Reshaping a nanobody against a Dabb family protein

The target is a Dabb family protein from Fodinicola, possibly a single domain of it: MIMHVVTFTWRPDASEDQIRALTKELATLPSKIPALRSYHFGPDLRLRDGNADFAVAAVVDDADGVRGYLEHPAHVELVKNFVQPIVAGRNAVQMAIAD

The starting binder is a nanobody, numbered sequentially rather than by an antibody scheme: QVQLQESGGGLVQAGGSLRLSCAASGSNSKITAMGWYRQAPGKQREFVAISALWSLFLAGSVKGRFTISRDNAKNTVYLQMNSLEPEDTAVYYCNVDAGSKEYWGQGTQVTVSA

The two are predicted to dock like this:
Amino acid sequence: MIMHVVTFTWRPDASEDQIRALTKELATLPSKIPALRSYHFGPDLRLRDGNADFAVAAVVDDADGVRGYLEHPAHVELVKNFVQPIVAGRNAVQMAIAD
Amino acid sequence: QVQLQESGGGLVQAGGSLRLSCAASGSNSKITAMGWYRQAPGKQREFVAISALWSLFLAGSVKGRFTISRDNAKNTVYLQMNSLEPEDTAVYYCNVDAGSKEYWGQGTQVTVSA
């Protein structure tokens, strides 16, 4: 299986309300996107200096599953409406995990 | 339609603790988020905490003092409120998202005396 991990850094003007709205919208994706085997997300806990602000971890079966997640209309609209307005930085890793 | 049953409010001295609960029933659609807002007299309703699936999100003003948890088998959300102060006095409302609709409880009064 593949775990797709994304971290975000927010713009300084990102509000708590905007981050909450993003979090609620992410919660709707597992029921809409068949490729998702598991889905976890949330703000950083600030346990260490230098951490990003927010993470998303998606588990899919294979590379087609990564595409089926990232290119799904629900994901595309979510990124446009809820991520793009507040994001300053993004990093991503796609790693192999045991079945 | 979704019905919400709130409990756990009351009167407590500053520094004390309370645990609120809210059970959701009657939903034909998947519940995607459950949480709490509060409204003090003469103020706007403000966000307290949410469980969006497994993701926990707390307002900055209550971080470190409140915790939120969820029992998905019972469709129940809990707010553990510790180190309560008089400024936490408010009506606390359960809030649930199900099927792209938002539902509100009737509210439960929390009063923190000095």

The site combines a helical surface (target R20, T23, K24, A27, T28, P30 and S31) with a strand region (target Y39, H40, F41 and P43). The nanobody's CDR2 loop spans both, CDR1 rests on the helix, and CDR3 reaches target K24. All structures and outcomes here are computed, not measured, and real binding may differ. Mutations are always in the binder, and each mutant is compared with the parent, the best design so far.

What happens with A33V in CDR1 plus L53Y and S55N in CDR2?

Prediction: Affinity falls sharply, and no reliable binding pose emerges. In the parent, A33 grazes target K24, L53 lies against target A27 and P30, and S55 hydrogen-bonds to the target's F41 backbone. All three grow, so crowding is plausible.

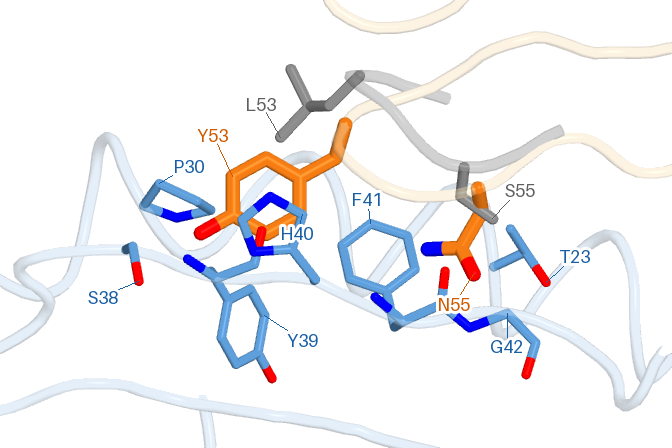
S55N and L53Y overlaid on the parent's pose near target P30 and F41, with old side chains gray, new ones orange and target residues blue. These views use one predicted model apiece and draw its polar contacts as dashes; the text counts only contacts that most of the models share.

What about A52V in CDR2 with D97E in CDR3?

Prediction: The pair strongly destabilizes the complex, leaving its arrangement uncertain. The parent's A52 sits against target T23, and D97 forms a salt bridge with target K24. Glutamate keeps the charge, so added size at either position may matter.

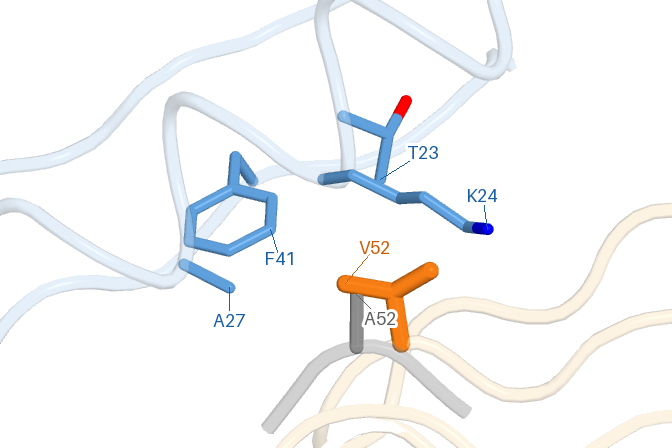
A52V beside target T23, K24 and A27.

How do S55R and F57Y fare with E102D in CDR3?

Prediction: They are highly unfavorable, with no dependable pose. Arginine may not fit where serine meets target F41, and tyrosine adds a hydroxyl to a ring that lay against target E16, I19, R20 and P43. Aspartate shortens a side chain salt-bridged to target K24.

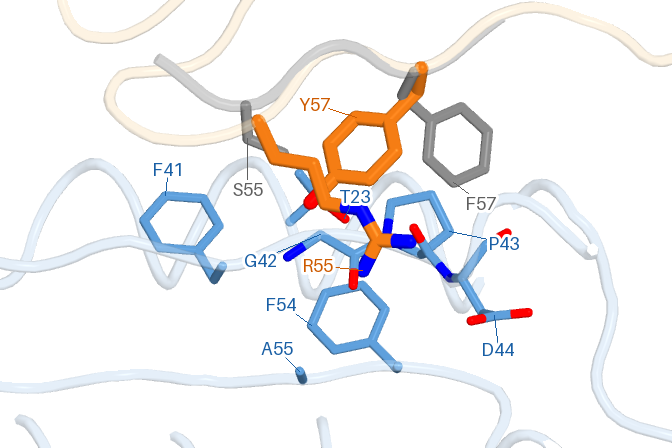
F57Y and S55R overlaid on the parent's pose near target T23, F41 and P43.

What do L53F, L58G and D97I do?

Prediction: Affinity decreases steeply, and the binder's placement is unresolved. Isoleucine cannot keep the salt bridge to target K24, perhaps the main cost. The mutant also puts a ring where leucine met target A27 and P30, and removes a CDR2 side chain that brushed target E16.

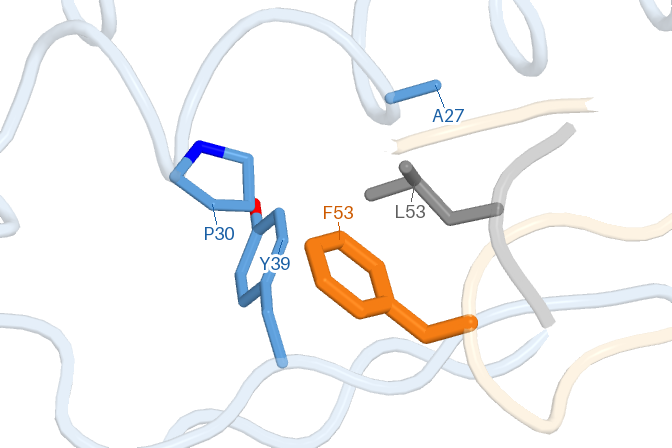
L53F near target A27, P30 and Y39.

What follows from S55A and F57L?

Prediction: Affinity increases, and this becomes the parent. A55 gives up the hydrogen bond but still rests against target F41. L57 keeps target R20 and P43, trading target E16 and I19 for T23. Compact nonpolar side chains may seat the loop better, though neither mutation is tested alone.

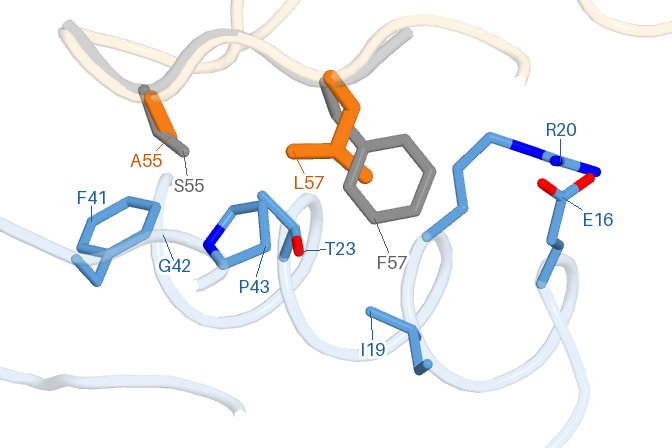
F57L and S55A among target R20, T23, F41 and P43.

What about K30P in CDR1 with L53G and W54S in CDR2?

Prediction: These stabilize the complex and are carried forward. S54 keeps tryptophan's contact with target H40 and adds a hydrogen bond to the target's F41 backbone. That may offset lost packing, since G53 only skims target A27 and F41, and the binder's P30 meets target S31 more lightly than lysine did.

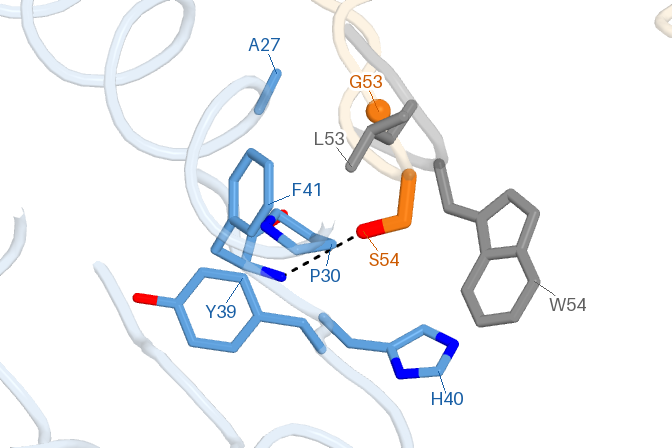
W54S and L53G near target A27, P30, H40 and F41.

How does the loop respond to G53I, S54R and A55N?

Prediction: The trio is very unfavorable and yields no trustworthy pose. Three small residues around target F41 all grow, and serine's hydrogen bond to its backbone is given up. The loop may lack room for them together.

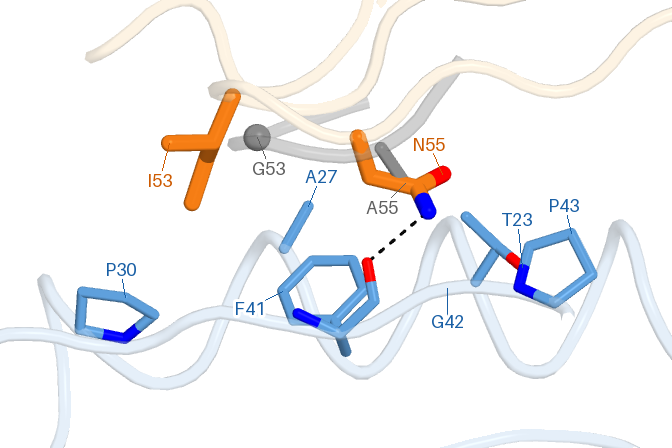
A55N and G53I near target T23, A27 and F41.

What is the effect of A52F, D97Q and E102Q?

Prediction: Affinity drops heavily, with no settled binding mode. Neutral glutamines cannot form the parent's salt bridges to target K24, and phenylalanine may crowd target T23, where only a methyl group sat.

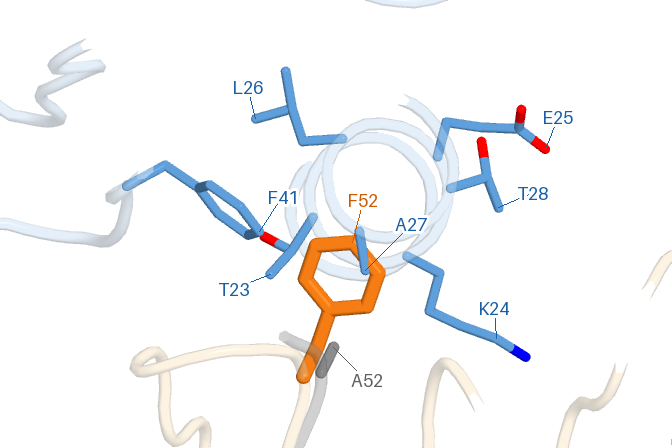
A52F overlaid on the parent's pose beside target T23, K24 and A27.

What comes of N28S in CDR1 with A55S and L57E?

Prediction: The complex is greatly destabilized. S55 regains its hydrogen bond to the target's F41 backbone, and binder S54 and N95 gain bonds to target H40 and K24, respectively. But E57 loses leucine's packing against target R20, T23 and P43, the likeliest cost. Binder position 28 makes no lasting contact either way.

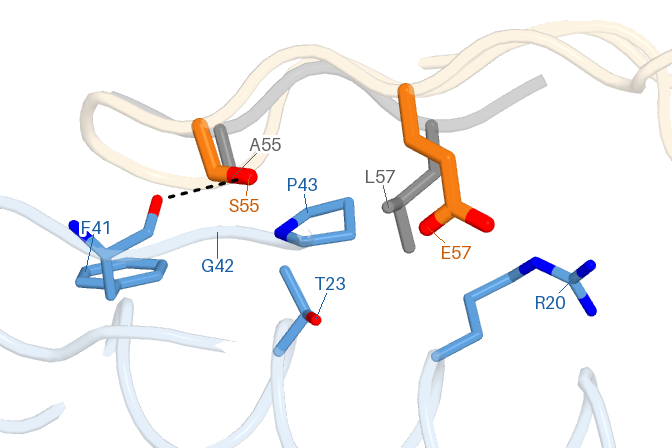
A55S and L57E near target R20, T23, F41 and P43.

How about I50K and A55I in CDR2, with D97E?

Prediction: Affinity decreases markedly, and no clear pose remains. I50 lay against target K24, so lysine there could bring like charges together. The mutant also adds bulk at target F41 and lengthens an acid paired with target K24.

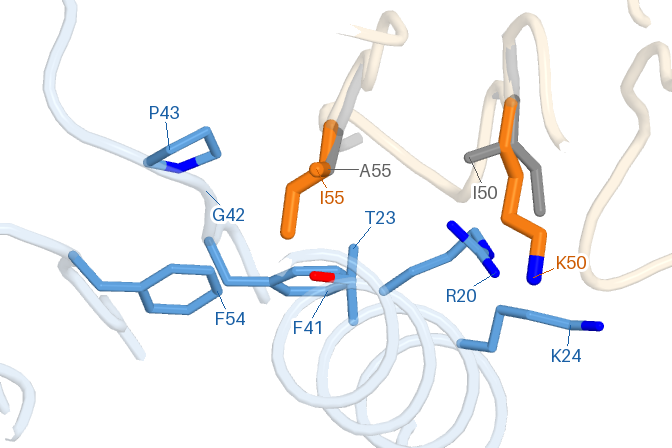
A55I and I50K overlaid on the parent's pose near target K24 and F41.

What do I50T, S54R and L58F bring?

Prediction: Affinity is essentially unchanged, and the parent stays. T50 and R54 only graze target K24 and H40, the hydrogen bond to target F41 disappears, and binder position 58 stays clear of the target. Binder A33, A52 and N95 gain contacts with target K24, perhaps compensating.

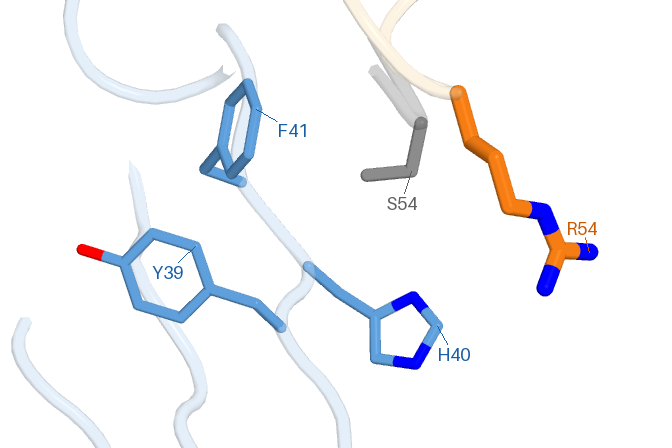
S54R beside target Y39, H40 and F41.

What happens with T32H in CDR1, A52W in CDR2 and N95P in CDR3?

Prediction: The mutations are strongly unfavorable, leaving the pose in doubt. Rings replace small side chains resting on the helix, T32 at target A27 and T28, and A52 at target T23. Proline could also distort the backbone where N95 brushed target K24.

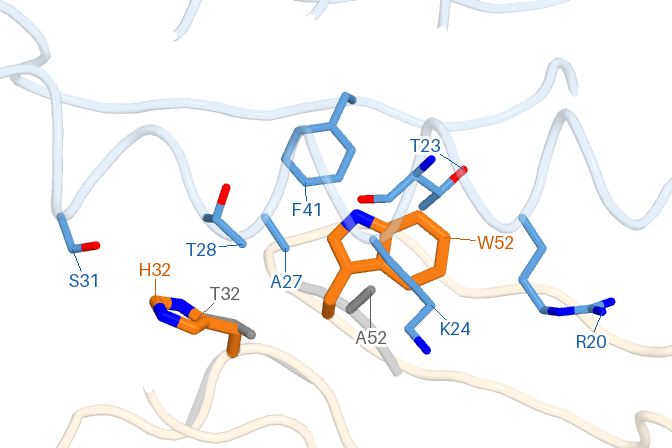
A52W and T32H overlaid on the parent's pose near target T23, A27 and T28.

How does A52R fare with G53S and S54P?

Prediction: Affinity falls a long way, without a credible pose. Arginine brings bulk and positive charge to target T23, next to target K24. Losing glycine and adding proline may also reshape the turn that meets target H40 and F41.

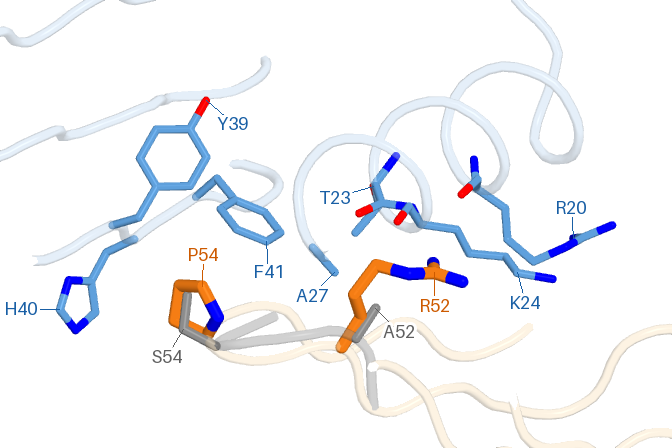
A52R and S54P overlaid on the parent's pose near target T23, H40 and F41.

What about A52V, S54F and A55N?

Prediction: They destabilize the complex severely. V52 touches target K24 as well as T23, and F54 lies against target H40. The hydrogen bond to the target's F41 backbone passes to N55, which loses alanine's packing there. These contacts do not readily explain so large a loss.

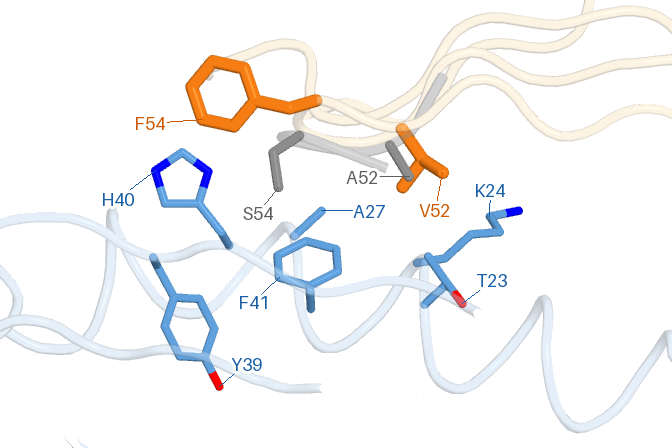
A52V and S54F near target T23, K24, H40 and F41.

What is the result of L57V with D97I?

Prediction: Affinity decreases sharply, and the binder has no reliable placement. Isoleucine again removes a charge partner of target K24, while valine may be too short to span target R20, T23 and P43 as leucine does.

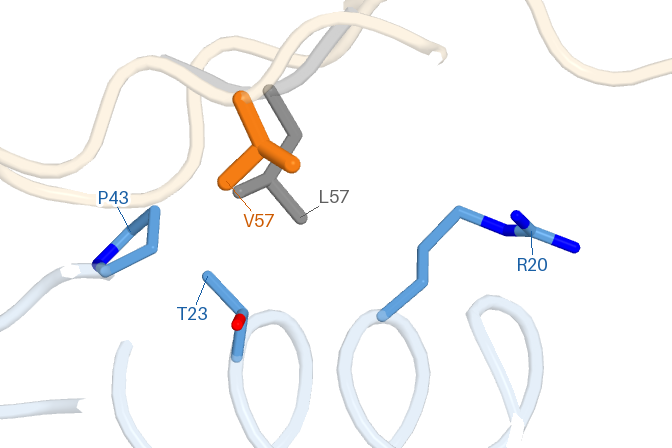
L57V near target R20, T23 and P43.

What follows from G53L, S54D and L58Y?

Prediction: The combination is favorable and becomes the parent. Leucine returns to position 53, packing against target A27, P30 and F41 where glycine offered little. D54 gives up the bond to target F41 but hydrogen-bonds to target H40, a natural partner for a carboxylate. Y58 makes no lasting contact, so the other two seem the likelier contributors.

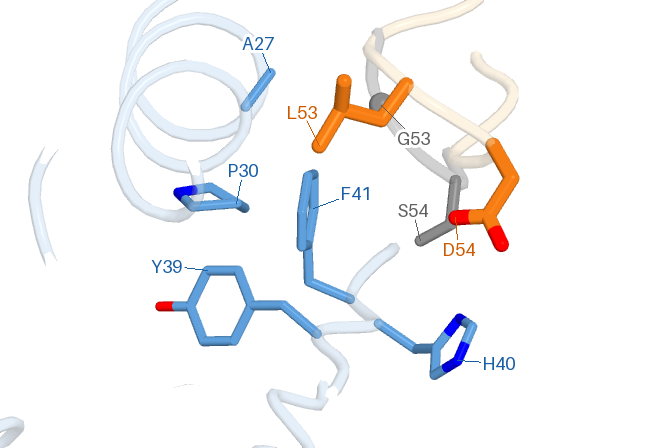
S54D and G53L near target A27, P30, H40 and F41.

How do T32E in CDR1 and A55L and L56G in CDR2 fare?

Prediction: The complex is much less stable, and its geometry is unresolved. Glutamate puts a charge where threonine met target A27 and T28, and leucine may overfill alanine's place at target F41. L56 only brushed target P43, but glycine could loosen the loop.

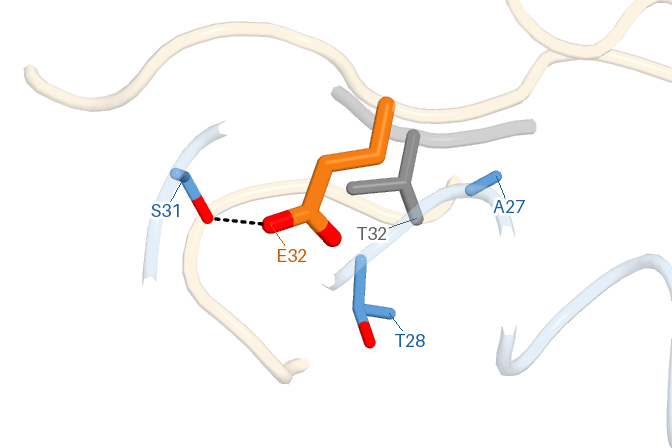
T32E beside target A27, T28 and S31.

What do A55G and D97K do?

Prediction: Affinity drops steeply, with no convincing pose. Charge reversal turns the salt bridge with target K24 into a likely repulsion, and glycine removes the methyl group resting on target F41.

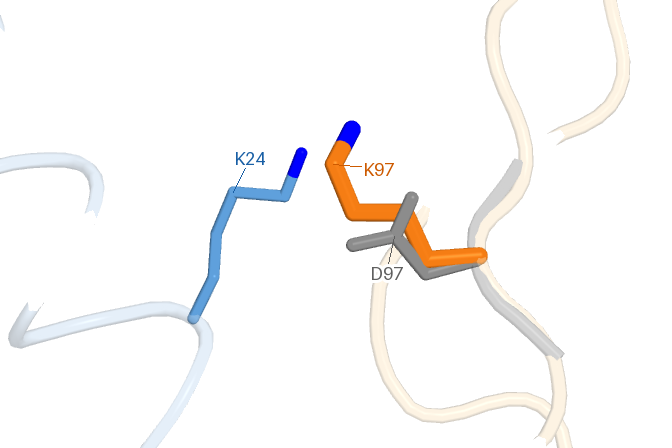
D97K overlaid on the parent's pose beside target K24.

What comes of I50R, A52E and A55G?

Prediction: The set is highly unfavorable, and no pose can be trusted. Arginine may repel target K24 where isoleucine packed, glutamate may crowd target T23, and glycine again strips the side chain facing target F41.

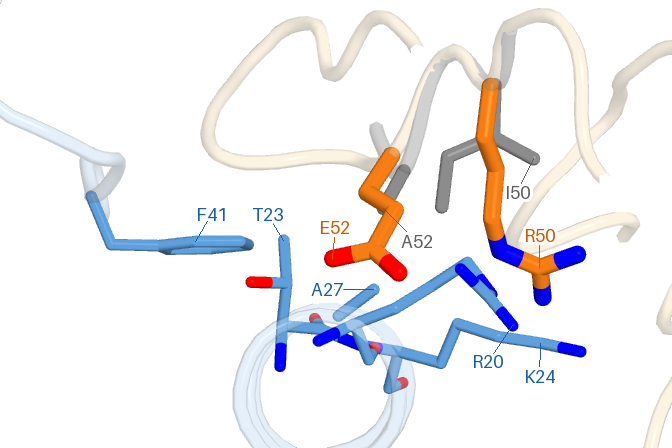
A52E and I50R overlaid on the parent's pose near target R20, T23 and K24.

The best design carries K30P, W54D, S55A, F57L and L58Y, with L53 restored. Its modelled interface is confident, and its predicted affinity is far above the starting binder's.

Its sequence is: QVQLQESGGGLVQAGGSLRLSCAASGSNSPITAMGWYRQAPGKQREFVAISALDALLYAGSVKGRFTISRDNAKNTVYLQMNSLEPEDTAVYYCNVDAGSKEYWGQGTQVTVSA

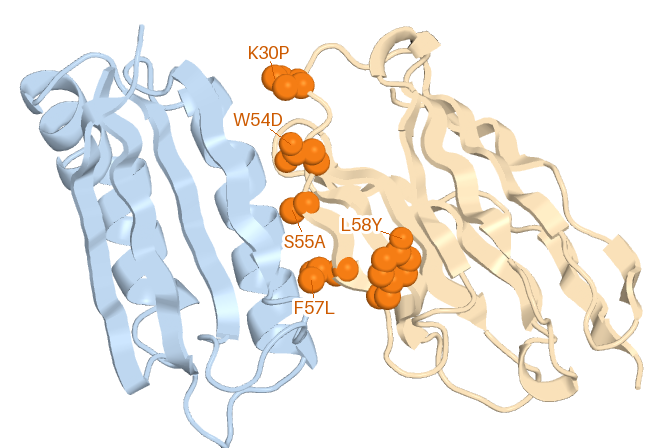
The final complex, with the target pale blue, the binder pale orange and side chains that differ from the start as orange spheres.

The predictions favor a compact, mostly nonpolar CDR2: A52 against target T23, L53 over target A27, P30 and F41, A55 against target F41, and L57 across target R20, T23 and P43. Binder position 54 is more tolerant, with aspartate bonded to target H40 in the best design. Target K24 pairs with the acids D97 and E102, with I50 packed alongside. T32 rests on target A27 and T28, while the framework's Y37 and F47, never mutated, hold target R20.

The predictions argue against enlarging binder positions 52 or 55, putting rings at 53, placing positive charge at 50 or 97, and disturbing the acids, even conservatively. Every mutation comes with others, so these are patterns across mutants rather than isolated effects.